Biochemist: What are the target and the starting design, and how do they sit together?

The target is the serine/threonine-protein kinase RsbW from Pseudonocardiaceae, or possibly one domain of it: MTETQSEVSVEDEPRAPNNVEVRVAANLEQLSVLRAVAAHIAMREDFDLDAIADLKMAVDEVCSTLIMRATPGSTLTCRFQANGNDITVQATVLSDSDSTPSRESFGWRVLTTLTDTVNTWIAPASADPGGYLTHIELVKRRGSASG

The starting design is a 63-residue minibinder: MTDEEFKRELREKMRRAAREGTLRSLREVRDFGIEHSGISDVLEKVKDFARFAYEEAEEARRQ

Predicted structure:
């Protein structure tokens, strides 16, 4: 029991100032915006240059993978959450495909190489019959030495 | 090669290619990937990674 009780309720979890959501048209021209946001957040959270580079490459790979599957004219949504020693990025598009990106591909191996955790799943899109929301979520931890 | 060794090598080659943006550094990623994965899958991803490196260079010039 610590410390002051400030009711460790859910308020410690949702840190609105550390959460950023970006919504762009699902096309490759928008990748530079997503990379810039990822770099900004990682620098603000004191990630080292190598980890920042890894995160930018991973965000680009995630978003390009989702864009290639997206329903034409749809939106790519990326949510960035800074949680102390790591950054979580969850990217989502609407797709007509009911399959996830292949976990056996070289692109997936790239993601598992550059990040600490990566997952993908789909859910039926309630507003779009026959469509699916395809998600990829990654987690990147701060580099070993704060350096 | 163990999975950890593969990840370490790939990560360093990709970091170098992203920083340098040279044909040599991109070919090193390609050749390493082909050695450990299917050829067509790797070629497609390395072409996309080359796009990434080009766009990073363009953004740097606009600073």
């Amino acid at each position: 029991m610590t410390e002051t009780q400030s009711e460790v309720s859910v308020e410690d979890e949702p840190r609105a100032p550390n959460n950023v959501e970006v919504r762009v048209a699902a096309n490759l021209e928008q990748l530079s915006v997503l990379r810039a946001v990822a770099a900004h957040i990682a620098m603000r959270e004191d990630f080292d240059l190598d980890a920042i580079a890894d995160l930018k490459m991973a965000v680009d790979e995630v978003c390009s993978t989702l864009i290639m599957r997206a329903t034409p004219g749809s939106t790519l949504t990326c949510r960035f959450q800074a949680n102390g020693n790591d950054i979580t990025v969850q990217a989502t598009v609407l797709s007509d495909s009911d399959s996830t990106p292949s976990r056996e591909s070289f692109g997936w191996r790239v993601l598992t190489t550059l990040t600490d955790t990566v997952n993908t799943w789909i859910a039926p899109a309630s507003a779009d019959p026959g469509g699916y929301l395809t998600h990829i979520e990654l987690v990147k931890r701060r580099g070993s030495a704060s350096g | 090669m163990t999975d950890e060794e593969f990840k370490r090598e790939l990560r360093e080659k990709m970091r170098r290619a992203a920083r340098e943006g040279t044909l040599r550094s991109l070919r090193e990623v390609r050749d390493f990937g082909i050695e450990h994965s299917g050829i067509s899958d790797v070629l497609e991803k390395v072409k996309d990674f080359a796009r990434f490196a080009y766009e990073e260079a363009e953004e740097a010039r606009r600073q």

Structural biologist: The binder has three helices. The first lies along the target's Phe106, Arg109, Val110 and Thr113 and reaches its Asp50 and Asp54. A binder loop meets the target's Ser105 and Phe106, and the third helix covers the target's Met57 and the charged residues around it. All structures and binding outcomes here are predictions, with no experimental measurements behind them.

Biochemist: What happens on changing the binder's glutamate 55 to arginine?

Structural biologist: It gives a predicted gain, and this mutant becomes the parent, the design that further mutations build on. Glu55, in the third helix, forms a salt bridge with the target's Arg35 but also lies near its negative Asp60. Arginine only grazes that Arg35. Relief of repulsion may help, though contacts also shift elsewhere, with the binder's Ile39 settling against the target's Ser105 and Phe106.

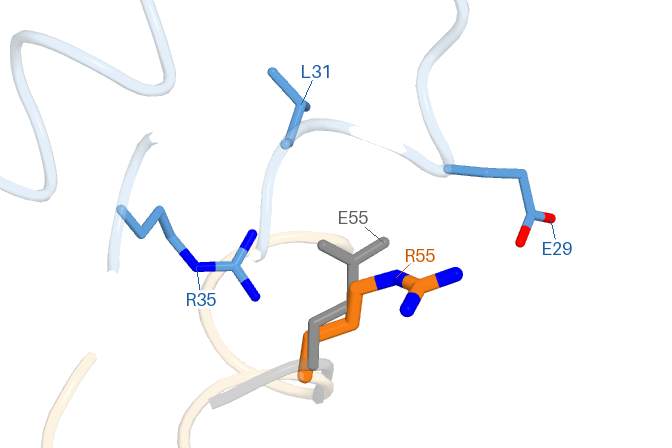
Glutamate 55 to arginine, with the old side chain gray, the new one orange and the target's Glu29, Leu31 and Arg35 blue. In every panel, a dashed line is a polar contact in that particular model; the discussion ignores those that don't recur across predictions.

Biochemist: And arginine 11 to leucine, in the first helix?

Structural biologist: That brings a large predicted loss. Arg11 rests against the target's Asp54 and Ala145 and hydrogen-bonds to its backbone at Thr113 and Ala145. Leucine makes only glancing contacts and has no side-chain hydrogen bond donor, which probably accounts for the cost.

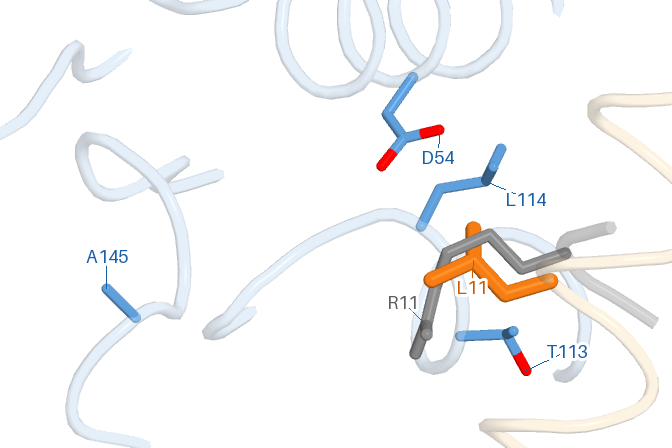
Arginine 11 to leucine, beside the target's Asp54, Thr113, Leu114 and Ala145.

Biochemist: What about its neighbour, leucine 10 to threonine?

Structural biologist: The predicted loss is again large. Leu10 sits against the target's Phe106 and Thr113, whereas the mutant cannot be placed on the target with confidence. A shorter, more polar side chain presumably fills that spot poorly.

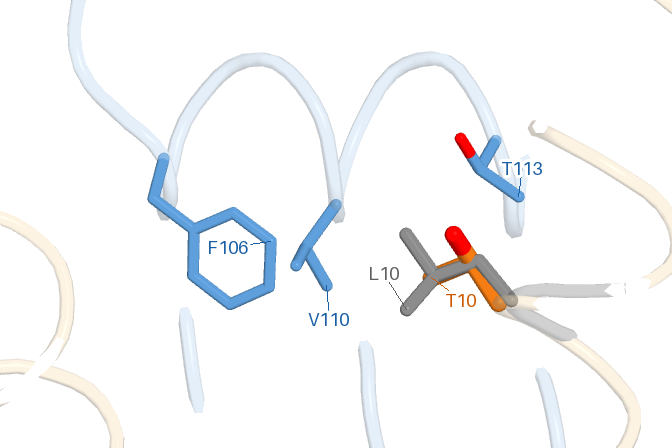
Leucine 10 to threonine, with the target's Phe106, Val110 and Thr113.

Biochemist: How does lysine 45 to tryptophan fare, in the third helix?

Structural biologist: It yields a predicted gain, so the parent now carries both Arg55 and Trp45. Lysine makes a salt bridge with the target's Glu61 and touches its Phe106 and Gly107. Tryptophan hydrogen-bonds to the same glutamate and lies against the target's Phe106 and Val110. The indole seems to suit this mixed site, offering an NH to the acid and a broad ring to the hydrophobic patch.

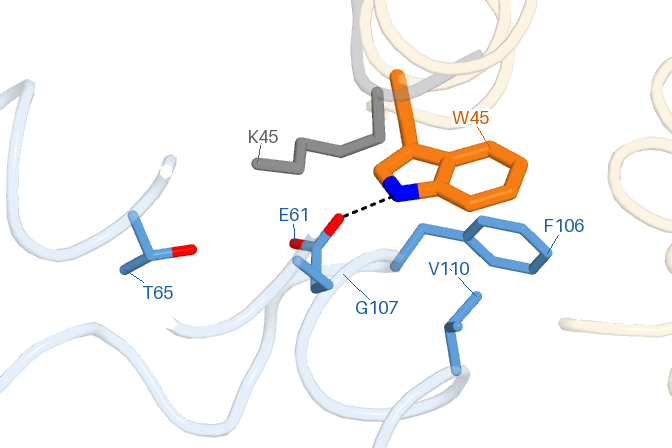
Lysine 45 to tryptophan, among the target's Glu61, Phe106, Gly107 and Val110.

Biochemist: Back in the first helix, what does phenylalanine 6 to leucine do?

Structural biologist: A loss is predicted. Phe6 leans on the target's Arg109, while leucine finds no lasting contact, and the binder's Asp3 loses its salt bridge to that arginine. The flat ring may help hold the arginine in place.

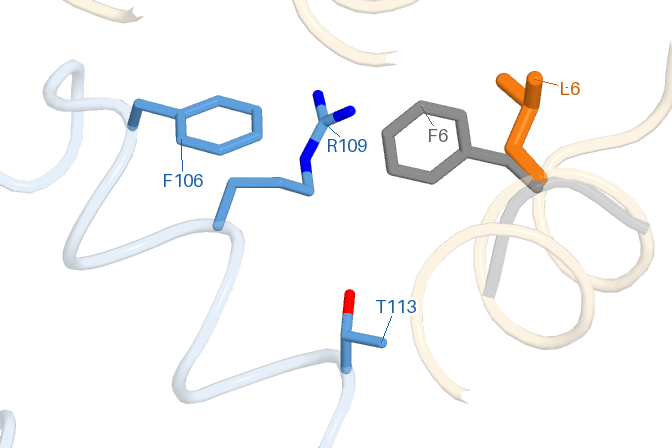
Phenylalanine 6 to leucine, near the target's Phe106, Arg109 and Thr113.

Biochemist: And lysine 7 to isoleucine?

Structural biologist: This mutant shows a large predicted loss. Lys7 contacts the target's Thr113 from the first helix, and isoleucine keeps that contact while adding the target's Phe106. The contacts do not explain the result.

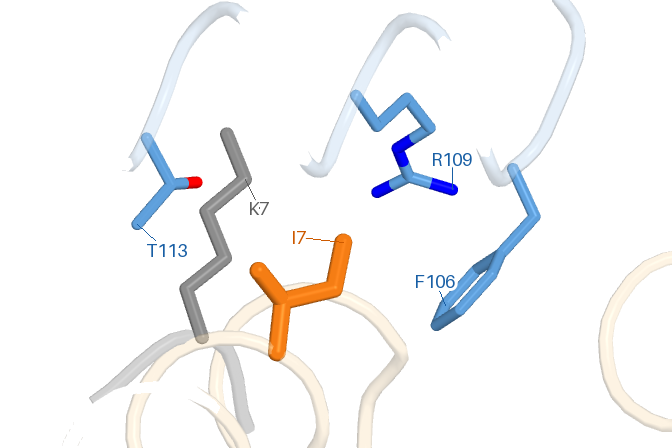
Lysine 7 to isoleucine, with the parent laid onto the new pose beside the target's Phe106, Arg109 and Thr113.

Biochemist: What comes of arginine 11 to glutamate?

Structural biologist: A large predicted loss follows. In this parent, Arg11 lies against the target's Thr113 and hydrogen-bonds to its backbone, while the mutant has no reliable placement. Glutamate, like leucine, cannot donate that bond, and its charge may also be unwelcome near the target's Asp54.

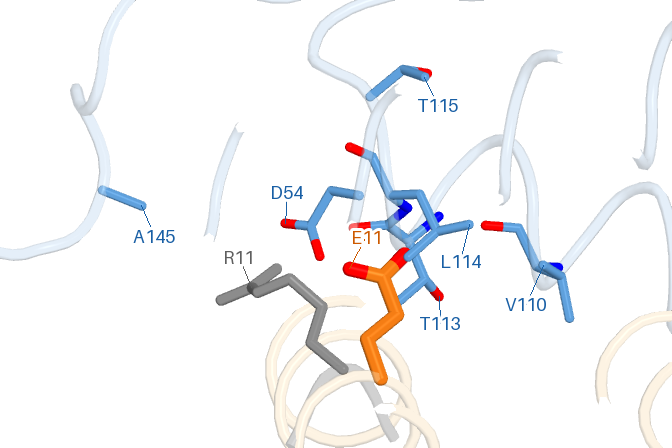
Arginine 11 to glutamate, laid onto the parent's pose near the target's Asp54, Thr113, Leu114 and Ala145.

Biochemist: How about phenylalanine 49 to tyrosine?

Structural biologist: The prediction is a loss. Phe49, in the third helix, presses on the target's Met57, but tyrosine holds no steady contact. Its added hydroxyl may be hard to accommodate beside that nonpolar side chain.

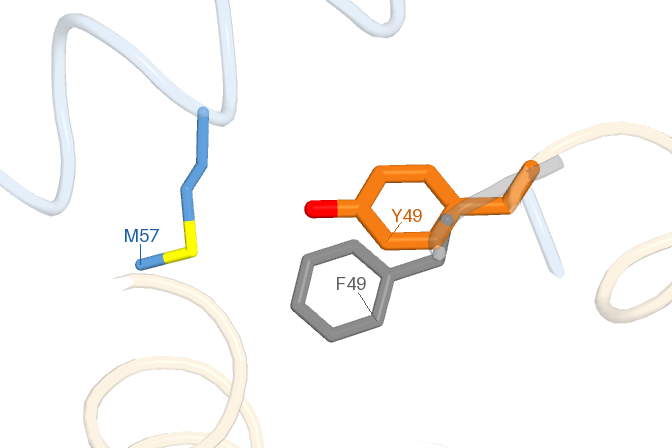
Phenylalanine 49 to tyrosine, with the target's Met57.

Biochemist: In the loop, what does aspartate 41 to glutamate change?

Structural biologist: It leads to a predicted loss. Asp41 touches the target's Ser105 and hydrogen-bonds to the backbone of its Phe106. Glutamate keeps both interactions and adds packing against that phenylalanine, but the binder's Ile39 parts from the target's Arg109. The extra length may displace the loop.

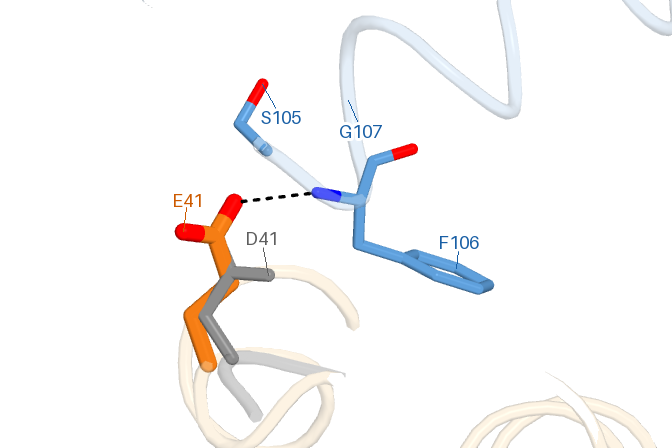
Aspartate 41 to glutamate, beside the target's Ser105, Phe106 and Gly107.

Biochemist: And glycine 33 to threonine, in the second helix?

Structural biologist: That comes out as a predicted loss. Glycine just brushes the target's Phe106, while threonine rests against it, as the binder's Phe6 now does too. Added contact need not help: the target's ring may need the room, and a branched side chain could crowd it.

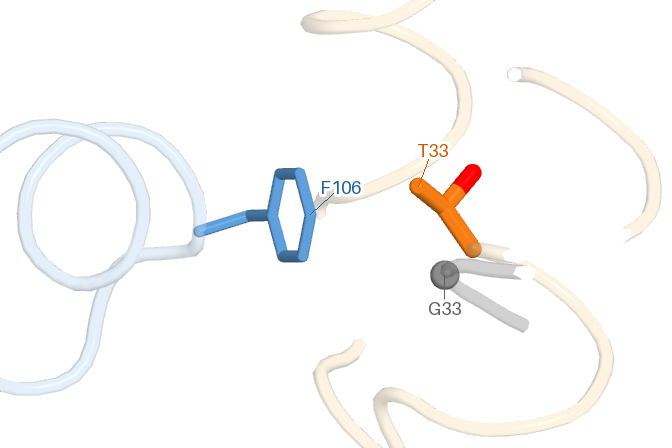
Glycine 33 to threonine, next to the target's Phe106.

Biochemist: What is the effect of phenylalanine 52 to tyrosine?

Structural biologist: Predicted binding is about the same, so the parent keeps Phe52. Either ring reaches from the third helix to the target's Arg35, Lys56, Met57 and Asp60. These largely charged surroundings probably accommodate a hydroxyl more easily than those of the binder's Phe49.

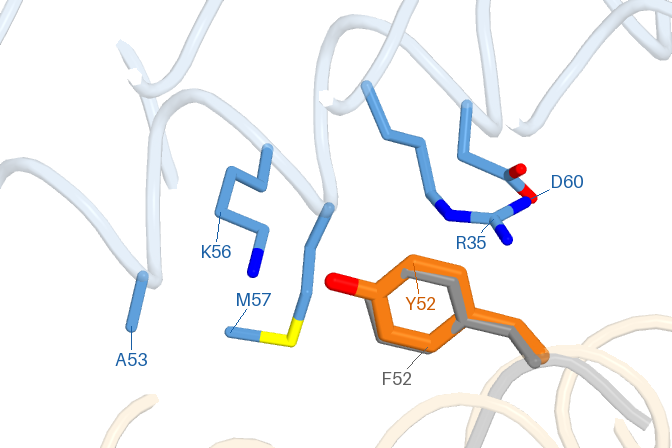
Phenylalanine 52 to tyrosine, among the target's Arg35, Lys56, Met57 and Asp60.

Biochemist: And arginine 27 to leucine?

Structural biologist: There is essentially no predicted change, and the mutation is not kept. Neither side chain at this second-helix position makes a lasting contact with the target, which fits that indifference.

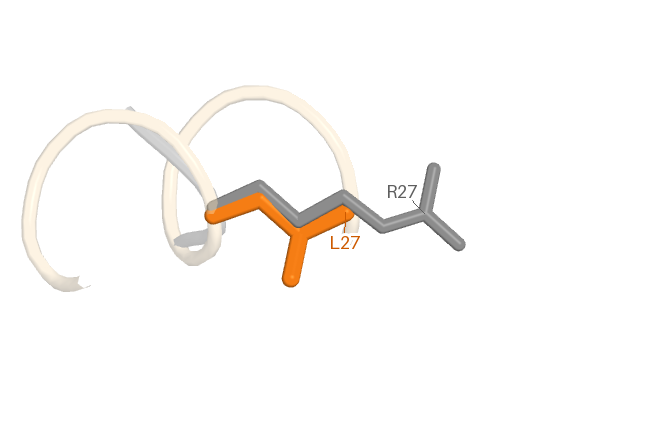
Arginine 27 to leucine, with no target residue near enough to draw.

Biochemist: What happens with methionine 14 to asparagine?

Structural biologist: The mutant suffers a large predicted loss. Met14 extends from the first helix to the target's Met57 and Val110, and with asparagine no trustworthy arrangement emerges. A short polar amide is probably a poor substitute for a flexible chain spanning two hydrophobic residues.

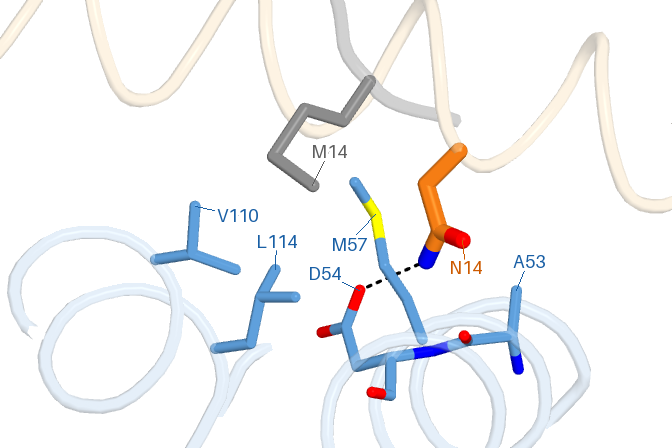
Methionine 14 to asparagine, with the target's Asp54, Met57, Val110 and Leu114.

Biochemist: Returning to the loop, what about aspartate 41 to glutamine?

Structural biologist: It registers a predicted loss. Glutamine only skims the target's Ser105 and lacks aspartate's bond to the backbone of the target's Phe106. The binder's Ile39 again leaves the target's Arg109. Since glutamate also loses despite keeping the charge, aspartate's short reach seems to matter.

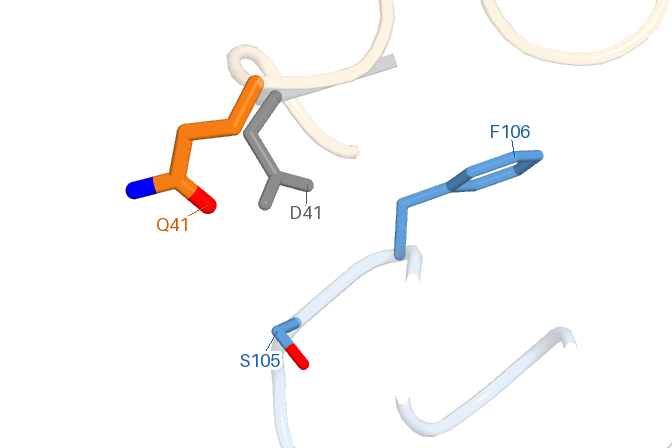
Aspartate 41 to glutamine, beside the target's Ser105 and Phe106.

Biochemist: How does leucine 10 to serine compare with the parent?

Structural biologist: A large loss is predicted. Serine retains leucine's contact with the target's Thr113 but not with its Phe106, and the binder shifts position. Together with the threonine mutant, this suggests a need for hydrophobic bulk here.

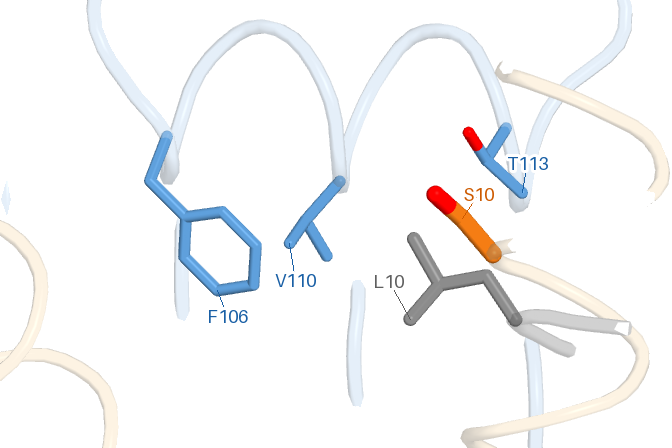
Leucine 10 to serine, near the target's Phe106, Val110 and Thr113.

Biochemist: And glycine 33 to asparagine?

Structural biologist: Here too the predicted loss is large. Asparagine presses on the target's Phe106, which glycine hardly reaches. Meanwhile the binder's Leu10 loses that ring, and its Ile39 loses the target's Ser105. As with threonine, a side chain here appears to intrude on space better left open.

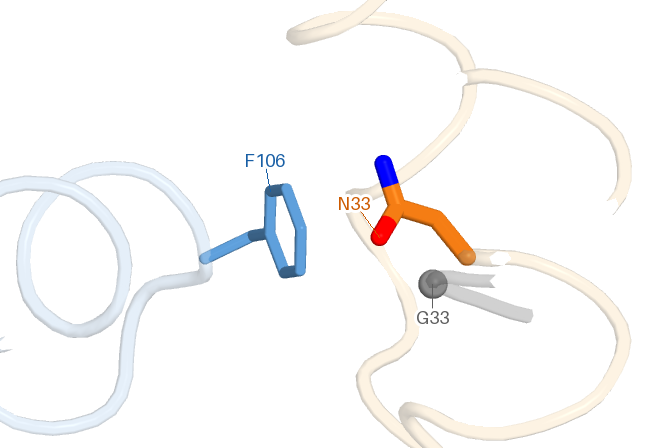
Glycine 33 to asparagine, with the target's Phe106.

Biochemist: What does aspartate 48 to arginine do in the third helix?

Structural biologist: The prediction stays roughly level, so Asp48 remains. It has no steady target contact in the parent, whereas arginine forms a salt bridge with the target's Glu61 and touches its Met68. The cost of ordering and desolvating a long charged side chain may offset those additions.

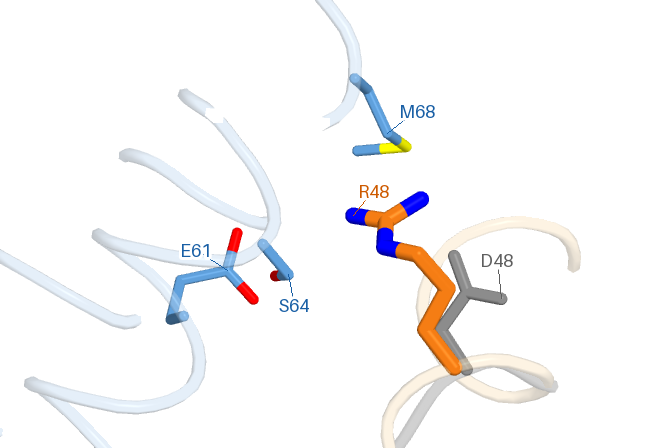
Aspartate 48 to arginine, near the target's Glu61, Ser64 and Met68.

Biochemist: What about phenylalanine 6 to methionine?

Structural biologist: It produces a predicted loss. Both side chains contact the target's Arg109, so contact alone does not explain it. With leucine also falling short, an aromatic face against the arginine may be what counts.

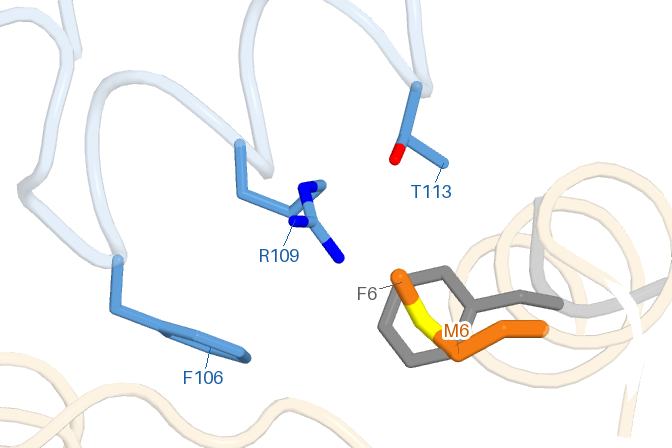
Phenylalanine 6 to methionine, beside the target's Phe106, Arg109 and Thr113.

Biochemist: And isoleucine 39 to alanine, in the loop?

Structural biologist: Little change is predicted, and the parent stands. Ile39 touches the target's Ser105, Phe106 and Arg109, while alanine keeps only the phenylalanine, against which the binder's Asp41 now also rests. The other two contacts appear dispensable, so losing the one with the target's Arg109 probably does not by itself explain the Asp41 mutants.

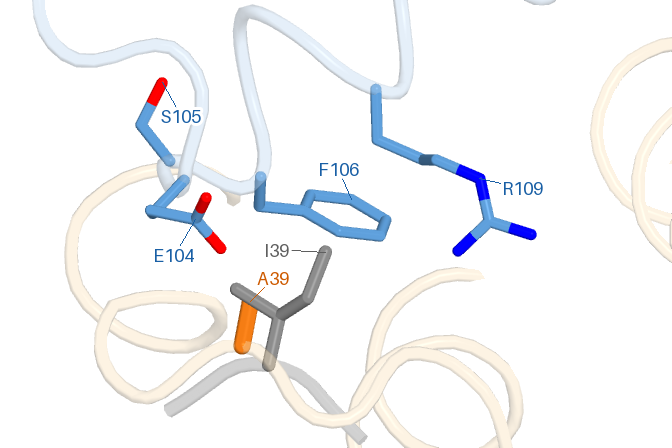
Isoleucine 39 to alanine, with the target's Glu104, Ser105, Phe106 and Arg109.

Biochemist: Which design is best overall?

Structural biologist: The one combining glutamate 55 to arginine with lysine 45 to tryptophan. It shows a large predicted gain over the start, and its interface is modelled with confidence.

Its sequence is: MTDEEFKRELREKMRRAAREGTLRSLREVRDFGIEHSGISDVLEWVKDFARFAYREAEEARRQ

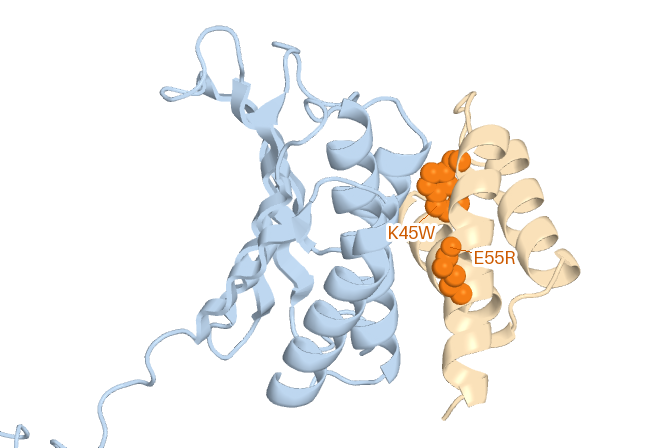
The whole final complex, with the target pale blue, the binder pale orange and the side chains that differ from the start as orange spheres.

Biochemist: So what does this target want from a binder?

Structural biologist: The predictions favor hydrophobic cover for the target's Phe106, Val110 and Met57, supplied by the binder's Leu10, Met14, Phe49 and Trp45, the last also hydrogen-bonding to the target's Glu61. Around that core, they favor the binder's Arg11 and Asp41 for bonds to the target's backbone, an aromatic Phe6, and Lys7 over isoleucine. Binder position 52 takes phenylalanine or tyrosine, and position 55 does better with arginine than glutamate.

They argue against small polar residues at binder positions 10 and 14, a hydroxyl on the ring at 49, longer side chains at 41, removing the donor at 11 and adding bulk at Gly33. Extra contacts alone are no assurance of a predicted gain.